# Side-chain replacements in a nanobody directed at a Bacteroidota response regulator

The target was a response regulator from Bacteroidota, with the sequence: MRTILLLEDDDAIREVIHLILEEENYNVISFRTVSDFSERDKSINADLFLLDVMLPDGSGLDVCEQIKSVQSTPILVMSAHASLKDIQSKCRPSNFIQKPFDIENLLKQIKAHLVQ

The starting nanobody, numbered sequentially along its chain, had the sequence: EVQLVESGGGVVQPGGSLRLSCAASGFTDSSRTMYWYRQAAGIERELIAAISSSGNTRYVDSVKGRFTISRDNSENTMYLQMNSLRAEDTGLYYCATSESPNIYTVPKYWGQGTLVTVSS

The predicted pose of the binder on its target:
């Protein structure tokens, strides 16, 4: 069972994504803030990170940069700014997903990065 | 045509219980994720619970352990059992669903709401 770590502060978006990923037989661990994410049990082997850019206590891009400094695990970034090259200049995620998004596209992107 | 009708709201004392119902028509609710939202005066609607087509459930922290979402697919009905009610649970309660199974993070179809008032 593949494990996805989700960082999203919006309760509705976070809980719905969590539920849908569980329906697809992923193990999901979700976090509301950068602080909660940073204090996570790092012995958990994440197969993919799904990160929101805008968080109440920081940026998902800083989290993305930190993860890439220590591991090669795929990272998908969720952003409301579809055309911002700044995302890629600060962190080179595996892909990004524009908000609001289609759940089927989210699932397709996740599967594409886990099928290797 | 998708239609959702909530019922079961009322006035209850703190610590009390209520059971809300959502009657659905125009689709089989067994194929869709169903949601309960609530809206206090002057506040945006907030998700409180979700139940998937396979019966998996999620709750926001403020209701976890007190509220239980369930569904009866043979009657196209979803329920919200609300226990240990608090004053902050007062508001309009809406059932909702997406346009199609698992497509949106924001529900498209909404009921008209049923009022829950928790007051001493």
């Amino acid at each position: 069972m593949r494990t996805i770590l989700l960082l999203e502060d919006d309760d509705a978006i976070r809980e719905v994504i969590h539920l849908i990923l569980e329906e697809e037989n992923y193990n999901v661990i979700s976090f509301r803030t950068v602080s909660d994410f940073s204090e996570r049990d790092k012995s958990i082997n994440a197969d993919l990170f799904l990160l929101d850019v805008m968080l109440p206590d920081g940026s998902g891009l800083d989290v993305c940069e930190q993860i890439k400094s220590v591991q090669s695990t795929p990272i998908l970034v969720m952003s409301a700014h579809a055309s911002l090259k700044d995302i890629q200049s600060k962190c080179r995620p595996s892909n990004f997903i524009q908000k609001p998004f289609d759940i089927e596209n989210l699932l397709k992107q996740i599967k594409a990065h886990l099928v290797q | 045509e998708v239609q959702l009708v909530e019922s079961g709201g009322g006035v209850v004392q703190p610590g009390g219980s209520l059971r809300l119902s959502c009657a659905a028509s125009g689709f089989t609710d067994s194929s869709r994720t169903m949601y309960w939202y609530r809206q206090a005066a002057g506040i945006e609607r907030e998700l409180i619970a979700a139940i998937s087509s396979s019966g998996n459930t999620r709750y926001v922290d403020s209701v976890k352990g007190r509220f239980t979402i369930s569904r009866d697919n043979s009657e196209n009905t979803m329920y919200l059992q609300m226990n240990s009610l608090r004053a902050e649970d007062t508001g309009l309660y809406y059932c909702a669903t997406s346009e199609s199974p698992n497509i949106y993070t924001v529900p498209k179809y909404w009921g008209q709401g049923t009022l829950v008032t928790v007051s001493s």

All structures and effects on binding were computed predictions, and none was measured.

1. Replacing isoleucine 103 with tyrosine, in the binder's CDR3, was predicted to be beneficial relative to the starting design. The isoleucine had only grazed target Phe101 and the target's own Ile103. The tyrosine packed against target Ile20 and Ile103 and formed a backbone-to-backbone hydrogen bond with the latter, suggesting that the larger side chain settled the loop against this hydrophobic patch. The variant became the reference, the running best on which further replacements were made and judged.

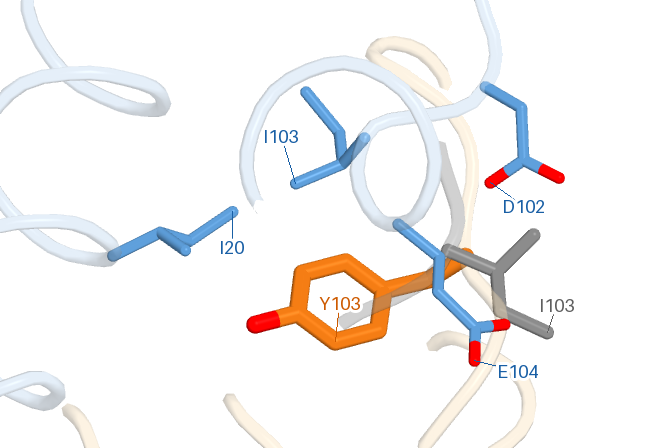
Isoleucine 103 to tyrosine near target Ile20 and Ile103, with the old side chain in gray, the new one in orange and target residues in blue. Here and below, any dashes link polar atoms that lie close in one sampled model; some don't hold up in repeat predictions, and the text doesn't count them.

2. Changing arginine 58 to asparagine, in CDR2, was predicted to be strongly deleterious. The arginine had lain against Glu15, His18 and Leu19 on a target helix, forming a salt bridge with Glu15 and a hydrogen bond with His18. No reliable binding pose emerged for the variant, plausibly because asparagine lacks both the reach and the positive charge. Binder Arg58 was retained.

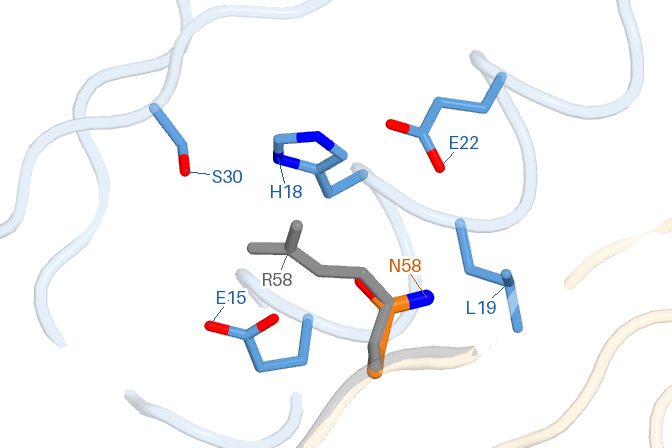
Arginine 58 to asparagine, overlaid on the reference pose beside target Glu15, His18 and Leu19.

3. A variant combining arginine 58 to tyrosine with tyrosine 103 to leucine scored far below the reference and was discarded. It could not be placed on the target with confidence. The replacements disturbed both the CDR2 salt bridge to target Glu15 and the CDR3 packing against target Ile20 and Ile103, so this round alone could not apportion the loss.

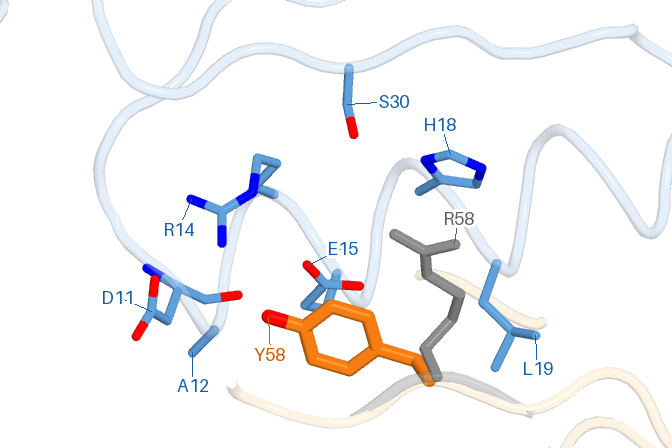
Arginine 58 to tyrosine, superimposed on the reference pose near target Arg14, Glu15, His18 and Leu19.

4. Serine 53 to alanine and tyrosine 59 to tryptophan, both in CDR2, were together expected to hurt binding. Alanine, having no hydroxyl, gave up the serine's hydrogen bond to target Glu23, while either aromatic residue at position 59 merely brushed target Glu15. Elsewhere, binder Asp61 lost a salt bridge with target Arg32, and binder Tyr103 lost its backbone hydrogen bond. Any of these losses may have contributed, and neither replacement was kept.

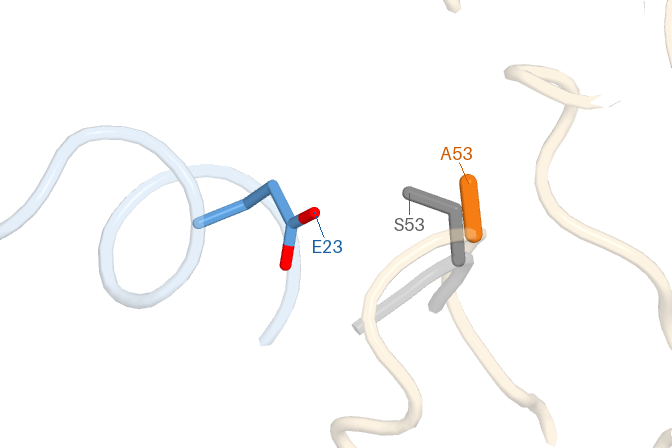
Serine 53 to alanine, shown with target Glu23.

5. Changing arginine 58 to isoleucine gave a design that scored far below the reference, which stayed in place. The variant had no dependable pose. Isoleucine might suit the nonpolar side chain of target Leu19, but it offers nothing to replace the polar bonds to Glu15 and His18, so hydrophobicity alone appeared insufficient here.

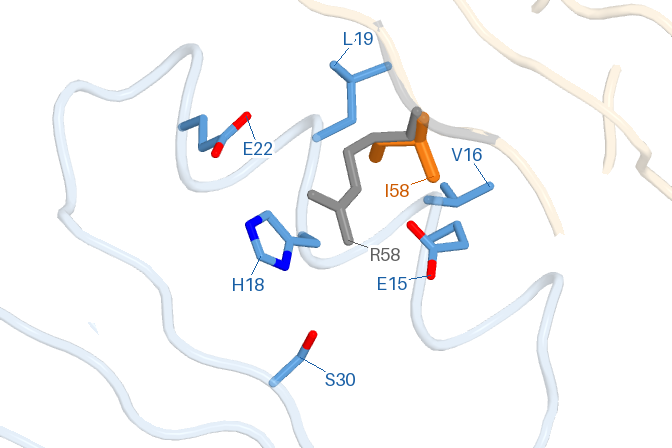
Arginine 58 to isoleucine, laid over the reference pose with target Glu15, Val16, His18 and Leu19.

6. Arginine 58 to tyrosine, this time alone, was predicted to be highly deleterious and was not adopted. The binding geometry was again uncertain. Tyrosine is large and can donate a hydrogen bond, but its rigid, neutral ring cannot form a salt bridge with target Glu15. This replacement was sufficient to explain a loss like that in round 3, leaving the effect of leucine at binder position 103 unknown.

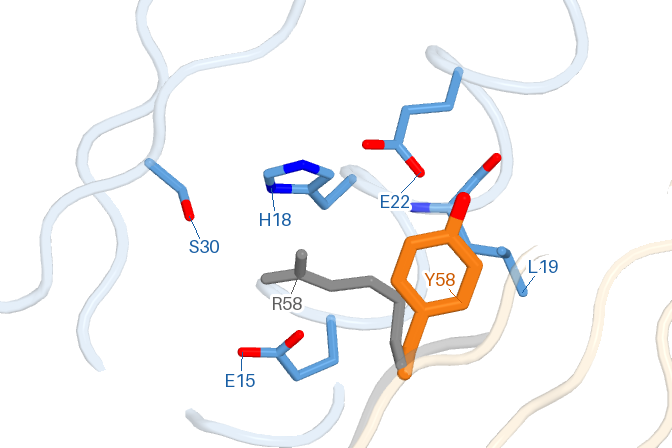
Arginine 58 to tyrosine, overlaid on the reference pose near target Glu15, His18, Leu19 and Glu22.

7. Serine 52 to threonine in CDR2, paired with tyrosine 103 to glutamate in CDR3, was expected to hurt binding severely. In the reference, binder Ser52 rested against target Leu19 and hydrogen-bonded to Glu23; the variant yielded no trustworthy complex. Threonine's extra methyl group may have crowded that site, or glutamate's charge may have been poorly tolerated beside target Ile20 and Ile103. The effects could not be separated, and both replacements were dropped.

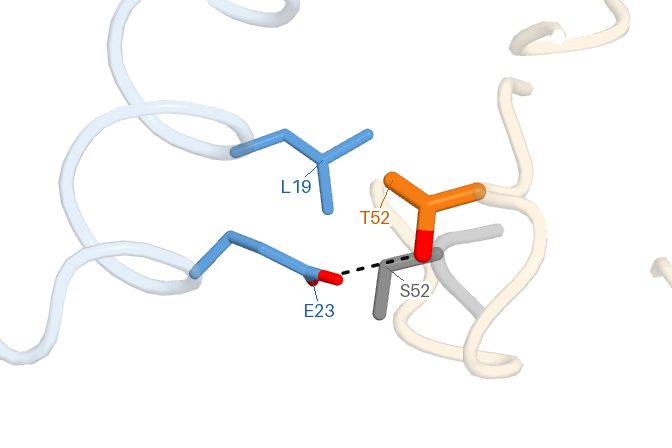
Serine 52 to threonine, shown with target Leu19 and Glu23.

8. With arginine 58 changed to serine, the nanobody was predicted to bind much more weakly than the reference. No convincing pose was obtained. Although polar, serine is probably too short to span target Glu15, His18 and Leu19 as the arginine had, and it carries no charge. The reference was unchanged.

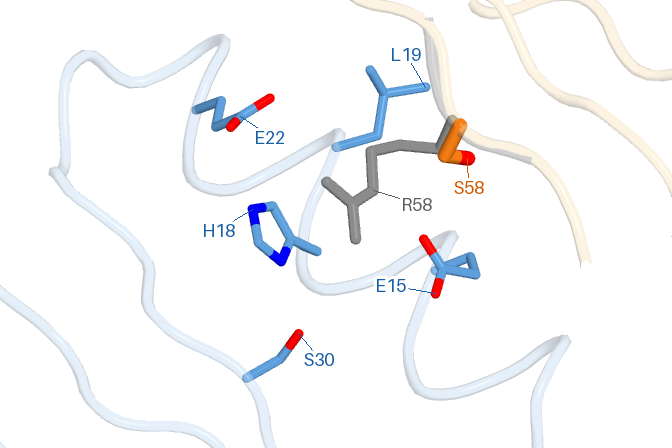
Arginine 58 to serine, superimposed on the reference pose beside target Glu15, His18 and Leu19.

9. The replacement of serine 52 with leucine scored far below the reference and was set aside. The variant's position on the target was unresolved. Leucine cannot reproduce the serine's hydrogen bond to target Glu23, and it would put nonpolar bulk next to that carboxylate. These costs presumably outweighed any additional packing against target Leu19.

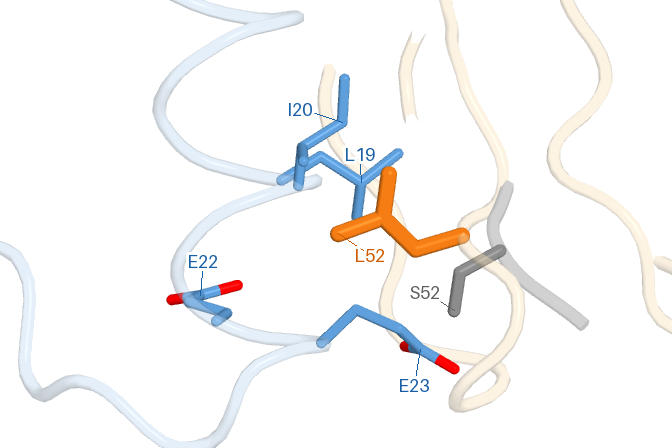
Serine 52 to leucine, laid over the reference pose with target Leu19, Ile20, Glu22 and Glu23.

10. Aspartate 29 to phenylalanine and threonine 33 to phenylalanine, both in CDR1, were together predicted to be strongly beneficial. Binder position 29 made no persistent target contact before or after. Binder Thr33 had scarcely reached target Leu19, whereas Phe33 packed against Leu19, Ile20 and Glu23. The ring's coverage of this helical surface was the likelier source of the gain, although the round did not isolate it. Binder Tyr103 meanwhile lost its backbone hydrogen bond to target Ile103. Both phenylalanines entered the new reference.

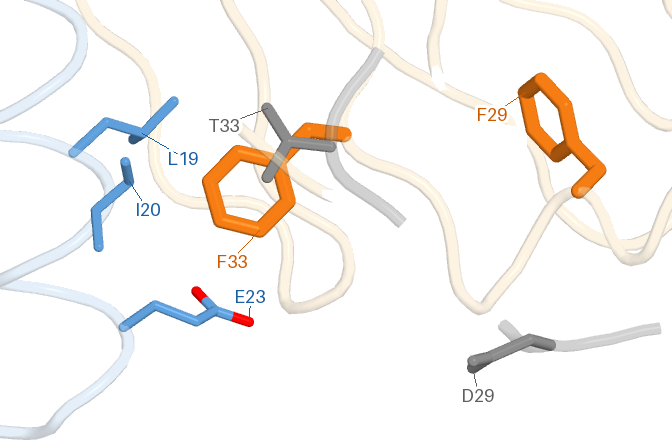
Threonine 33 to phenylalanine and aspartate 29 to phenylalanine, with target Leu19, Ile20 and Glu23.

11. Changing phenylalanine 33 to serine produced a design predicted to bind far more weakly. Packing against target Ile20 and Glu23 disappeared, and only a marginal contact with Leu19 remained. Because binder Phe29 was still present, this round showed that Phe33 mattered in its own right, probably by burying nonpolar surface that a small polar residue left uncovered. Phe33 was retained.

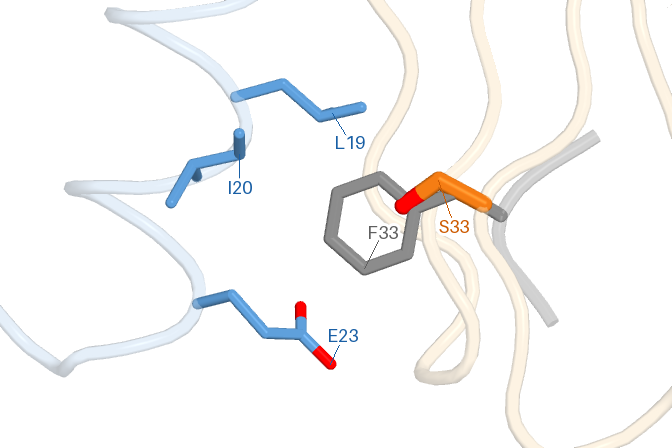
Phenylalanine 33 to serine, beside target Leu19, Ile20 and Glu23.

12. Proline 101 to valine, in CDR3, was predicted to be neutral. Both residues packed against target Ile20, which suggested that a compact nonpolar side chain sufficed and that proline's constraint on the backbone was not essential. The reference kept its proline.

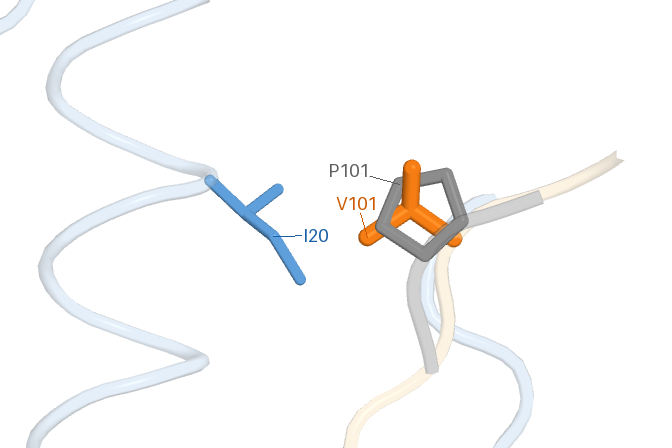
Proline 101 to valine, shown with target Ile20.

13. A variant with threonine 57 changed to leucine, in CDR2, scored about level with the reference. Either side chain made only glancing contact with target Leu19, so the added hydrophobic bulk apparently found no further target surface to cover. Binder Thr57 was left in place.

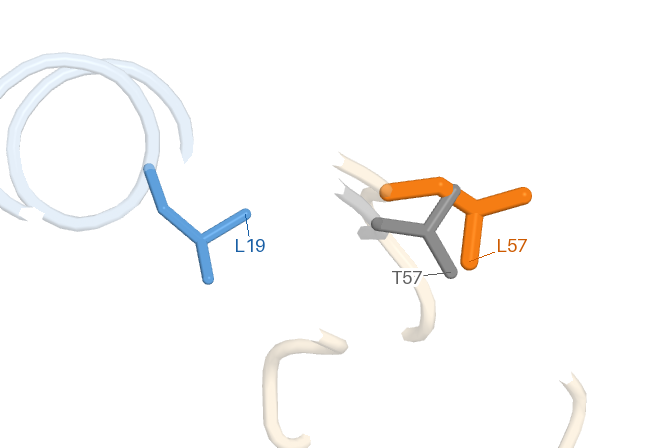
Threonine 57 to leucine, shown with target Leu19.

14. Phenylalanine 33 to leucine, together with serine 53 to histidine, scored below the reference. Binder Leu33 still packed against target Leu19 and Ile20 but no longer against Glu23, and binder His53 did not preserve the serine's hydrogen bond to that glutamate. Binder Ser54 also lost its backbone hydrogen bond to Glu23, although Ser52 gained packing there. A looser hold on the glutamate was a reasonable explanation, but neither replacement could be blamed individually, and neither was carried forward.

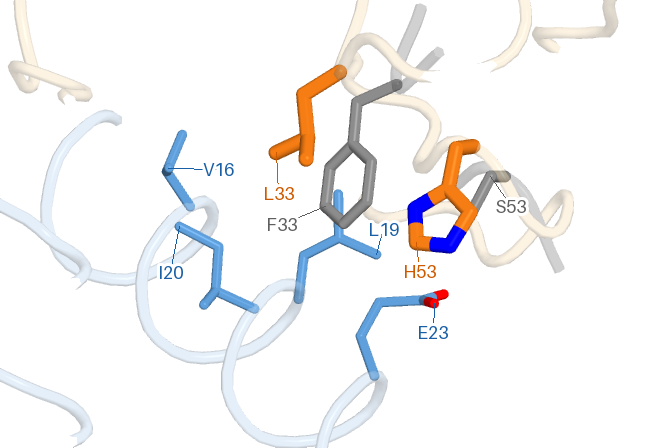
Phenylalanine 33 to leucine and serine 53 to histidine, with target Val16, Leu19, Ile20 and Glu23.

15. Changing tyrosine 103 to isoleucine, the starting residue, was expected to help binding, and the variant became the reference. By this stage the tyrosine lay against target Val16, Ile17 and Phe101, without the backbone hydrogen bond seen in round 1. Isoleucine packed against target Ile17, Ile20 and Phe101, while binder Ser52 gained packing against target Glu23 and binder Tyr104 against target Lys99. The contrast with round 1 suggested that the CDR1 phenylalanines had altered how CDR3 sat, so that the smaller, branched side chain now fitted better.

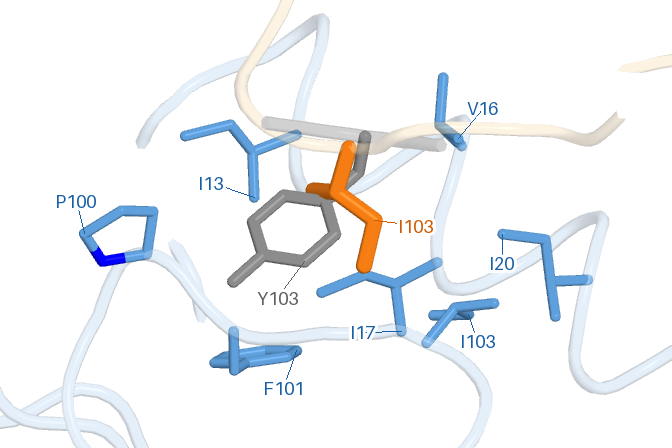
Tyrosine 103 to isoleucine, among target Val16, Ile17, Ile20 and Phe101.

16. Asparagine 56 to leucine and arginine 58 to tyrosine, both in CDR2, were jointly predicted to be very deleterious and were rejected. The pair removed the side chains that hydrogen-bonded to target Glu23 and paired with target Glu15, and no well-defined complex resulted. Since tyrosine at position 58 had already scored very poorly alone, the cost of losing binder Asn56 could not be judged.

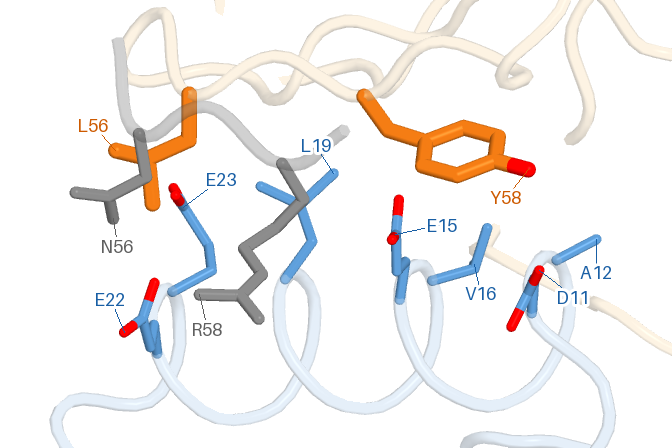
Arginine 58 to tyrosine and asparagine 56 to leucine, with target Glu15, Leu19, Glu22 and Glu23.

17. With arginine 58 changed to lysine, the design was predicted to bind more weakly than the reference. Lysine preserved the packing against target Glu15, His18 and Leu19 and the hydrogen bond to His18, but formed its salt bridge with Glu22 instead of Glu15. A long, positively charged side chain thus seemed enough to maintain the pose, while arginine's broad guanidinium group may have paired better with Glu15. Arginine was kept.

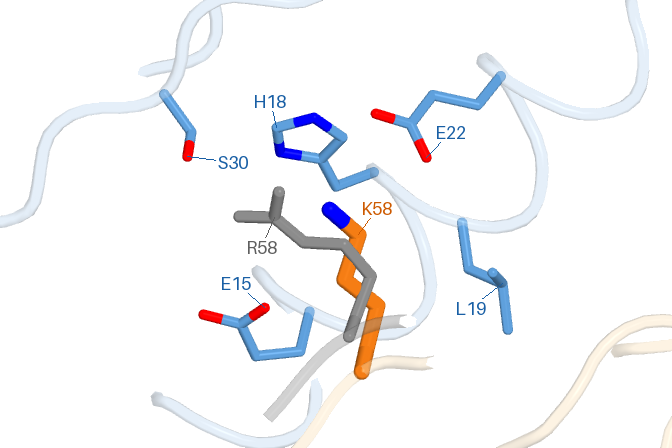
Arginine 58 to lysine, beside target Glu15, His18, Leu19 and Glu22.

18. Changing arginine 58 to valine gave a variant that scored far below the reference and was not retained. Its pose could not be assigned reliably. Short and nonpolar, valine has no means of forming the arginine's bonds to target Glu15 and His18, and the result matched those for every other uncharged residue tried at this position.

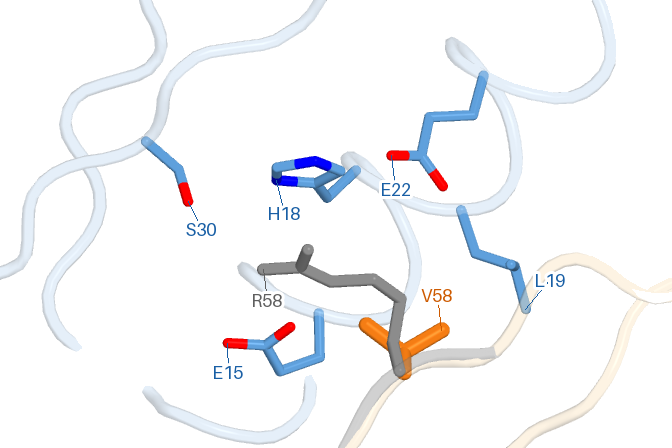
Arginine 58 to valine, overlaid on the reference pose with target Glu15, His18 and Leu19.

The best design overall was that of round 15. It scored far above the starting nanobody, differed from it only by aspartate 29 to phenylalanine and threonine 33 to phenylalanine, and had a confidently predicted interface.

Its sequence was: EVQLVESGGGVVQPGGSLRLSCAASGFTFSSRFMYWYRQAAGIERELIAAISSSGNTRYVDSVKGRFTISRDNSENTMYLQMNSLRAEDTGLYYCATSESPNIYTVPKYWGQGTLVTVSS

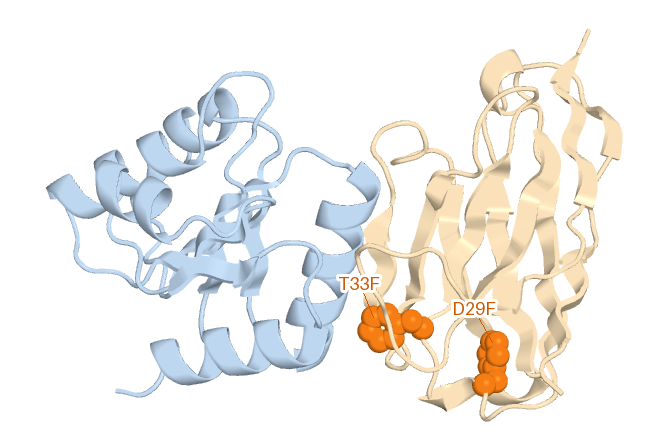
The whole final complex, with the target in pale blue, the binder in pale orange and the side chains that differ from the start as orange spheres.

Taken together, the predictions favored a binder that covered the helical hydrophobic surface around target Leu19 and Ile20 while supplying polar partners to Glu15 and Glu23 on either side. Binder position 58 called for a long, positively charged side chain, preferably arginine, against target Glu15 and His18. Position 33 favored a large hydrophobic residue, with phenylalanine the best of those tried. Target Glu23 was held by hydrogen bonds from the small polar CDR2 residues Ser52, Ser53, Ser54 and Asn56, although only Ser52 was tested alone.

In CDR3, the favored side chains were nonpolar or aromatic. Proline and valine served about equally at binder position 101, and binder Tyr104, which was never varied, lay against target Ile13, Lys99, Pro100 and Phe101. At binder position 103 the preference depended on context, with isoleucine ahead of tyrosine once the CDR1 phenylalanines were present. The predictions argued against uncharged residues at position 58, small polar residues at position 33, and replacements that stripped target Glu23 of its hydrogen-bonding partners.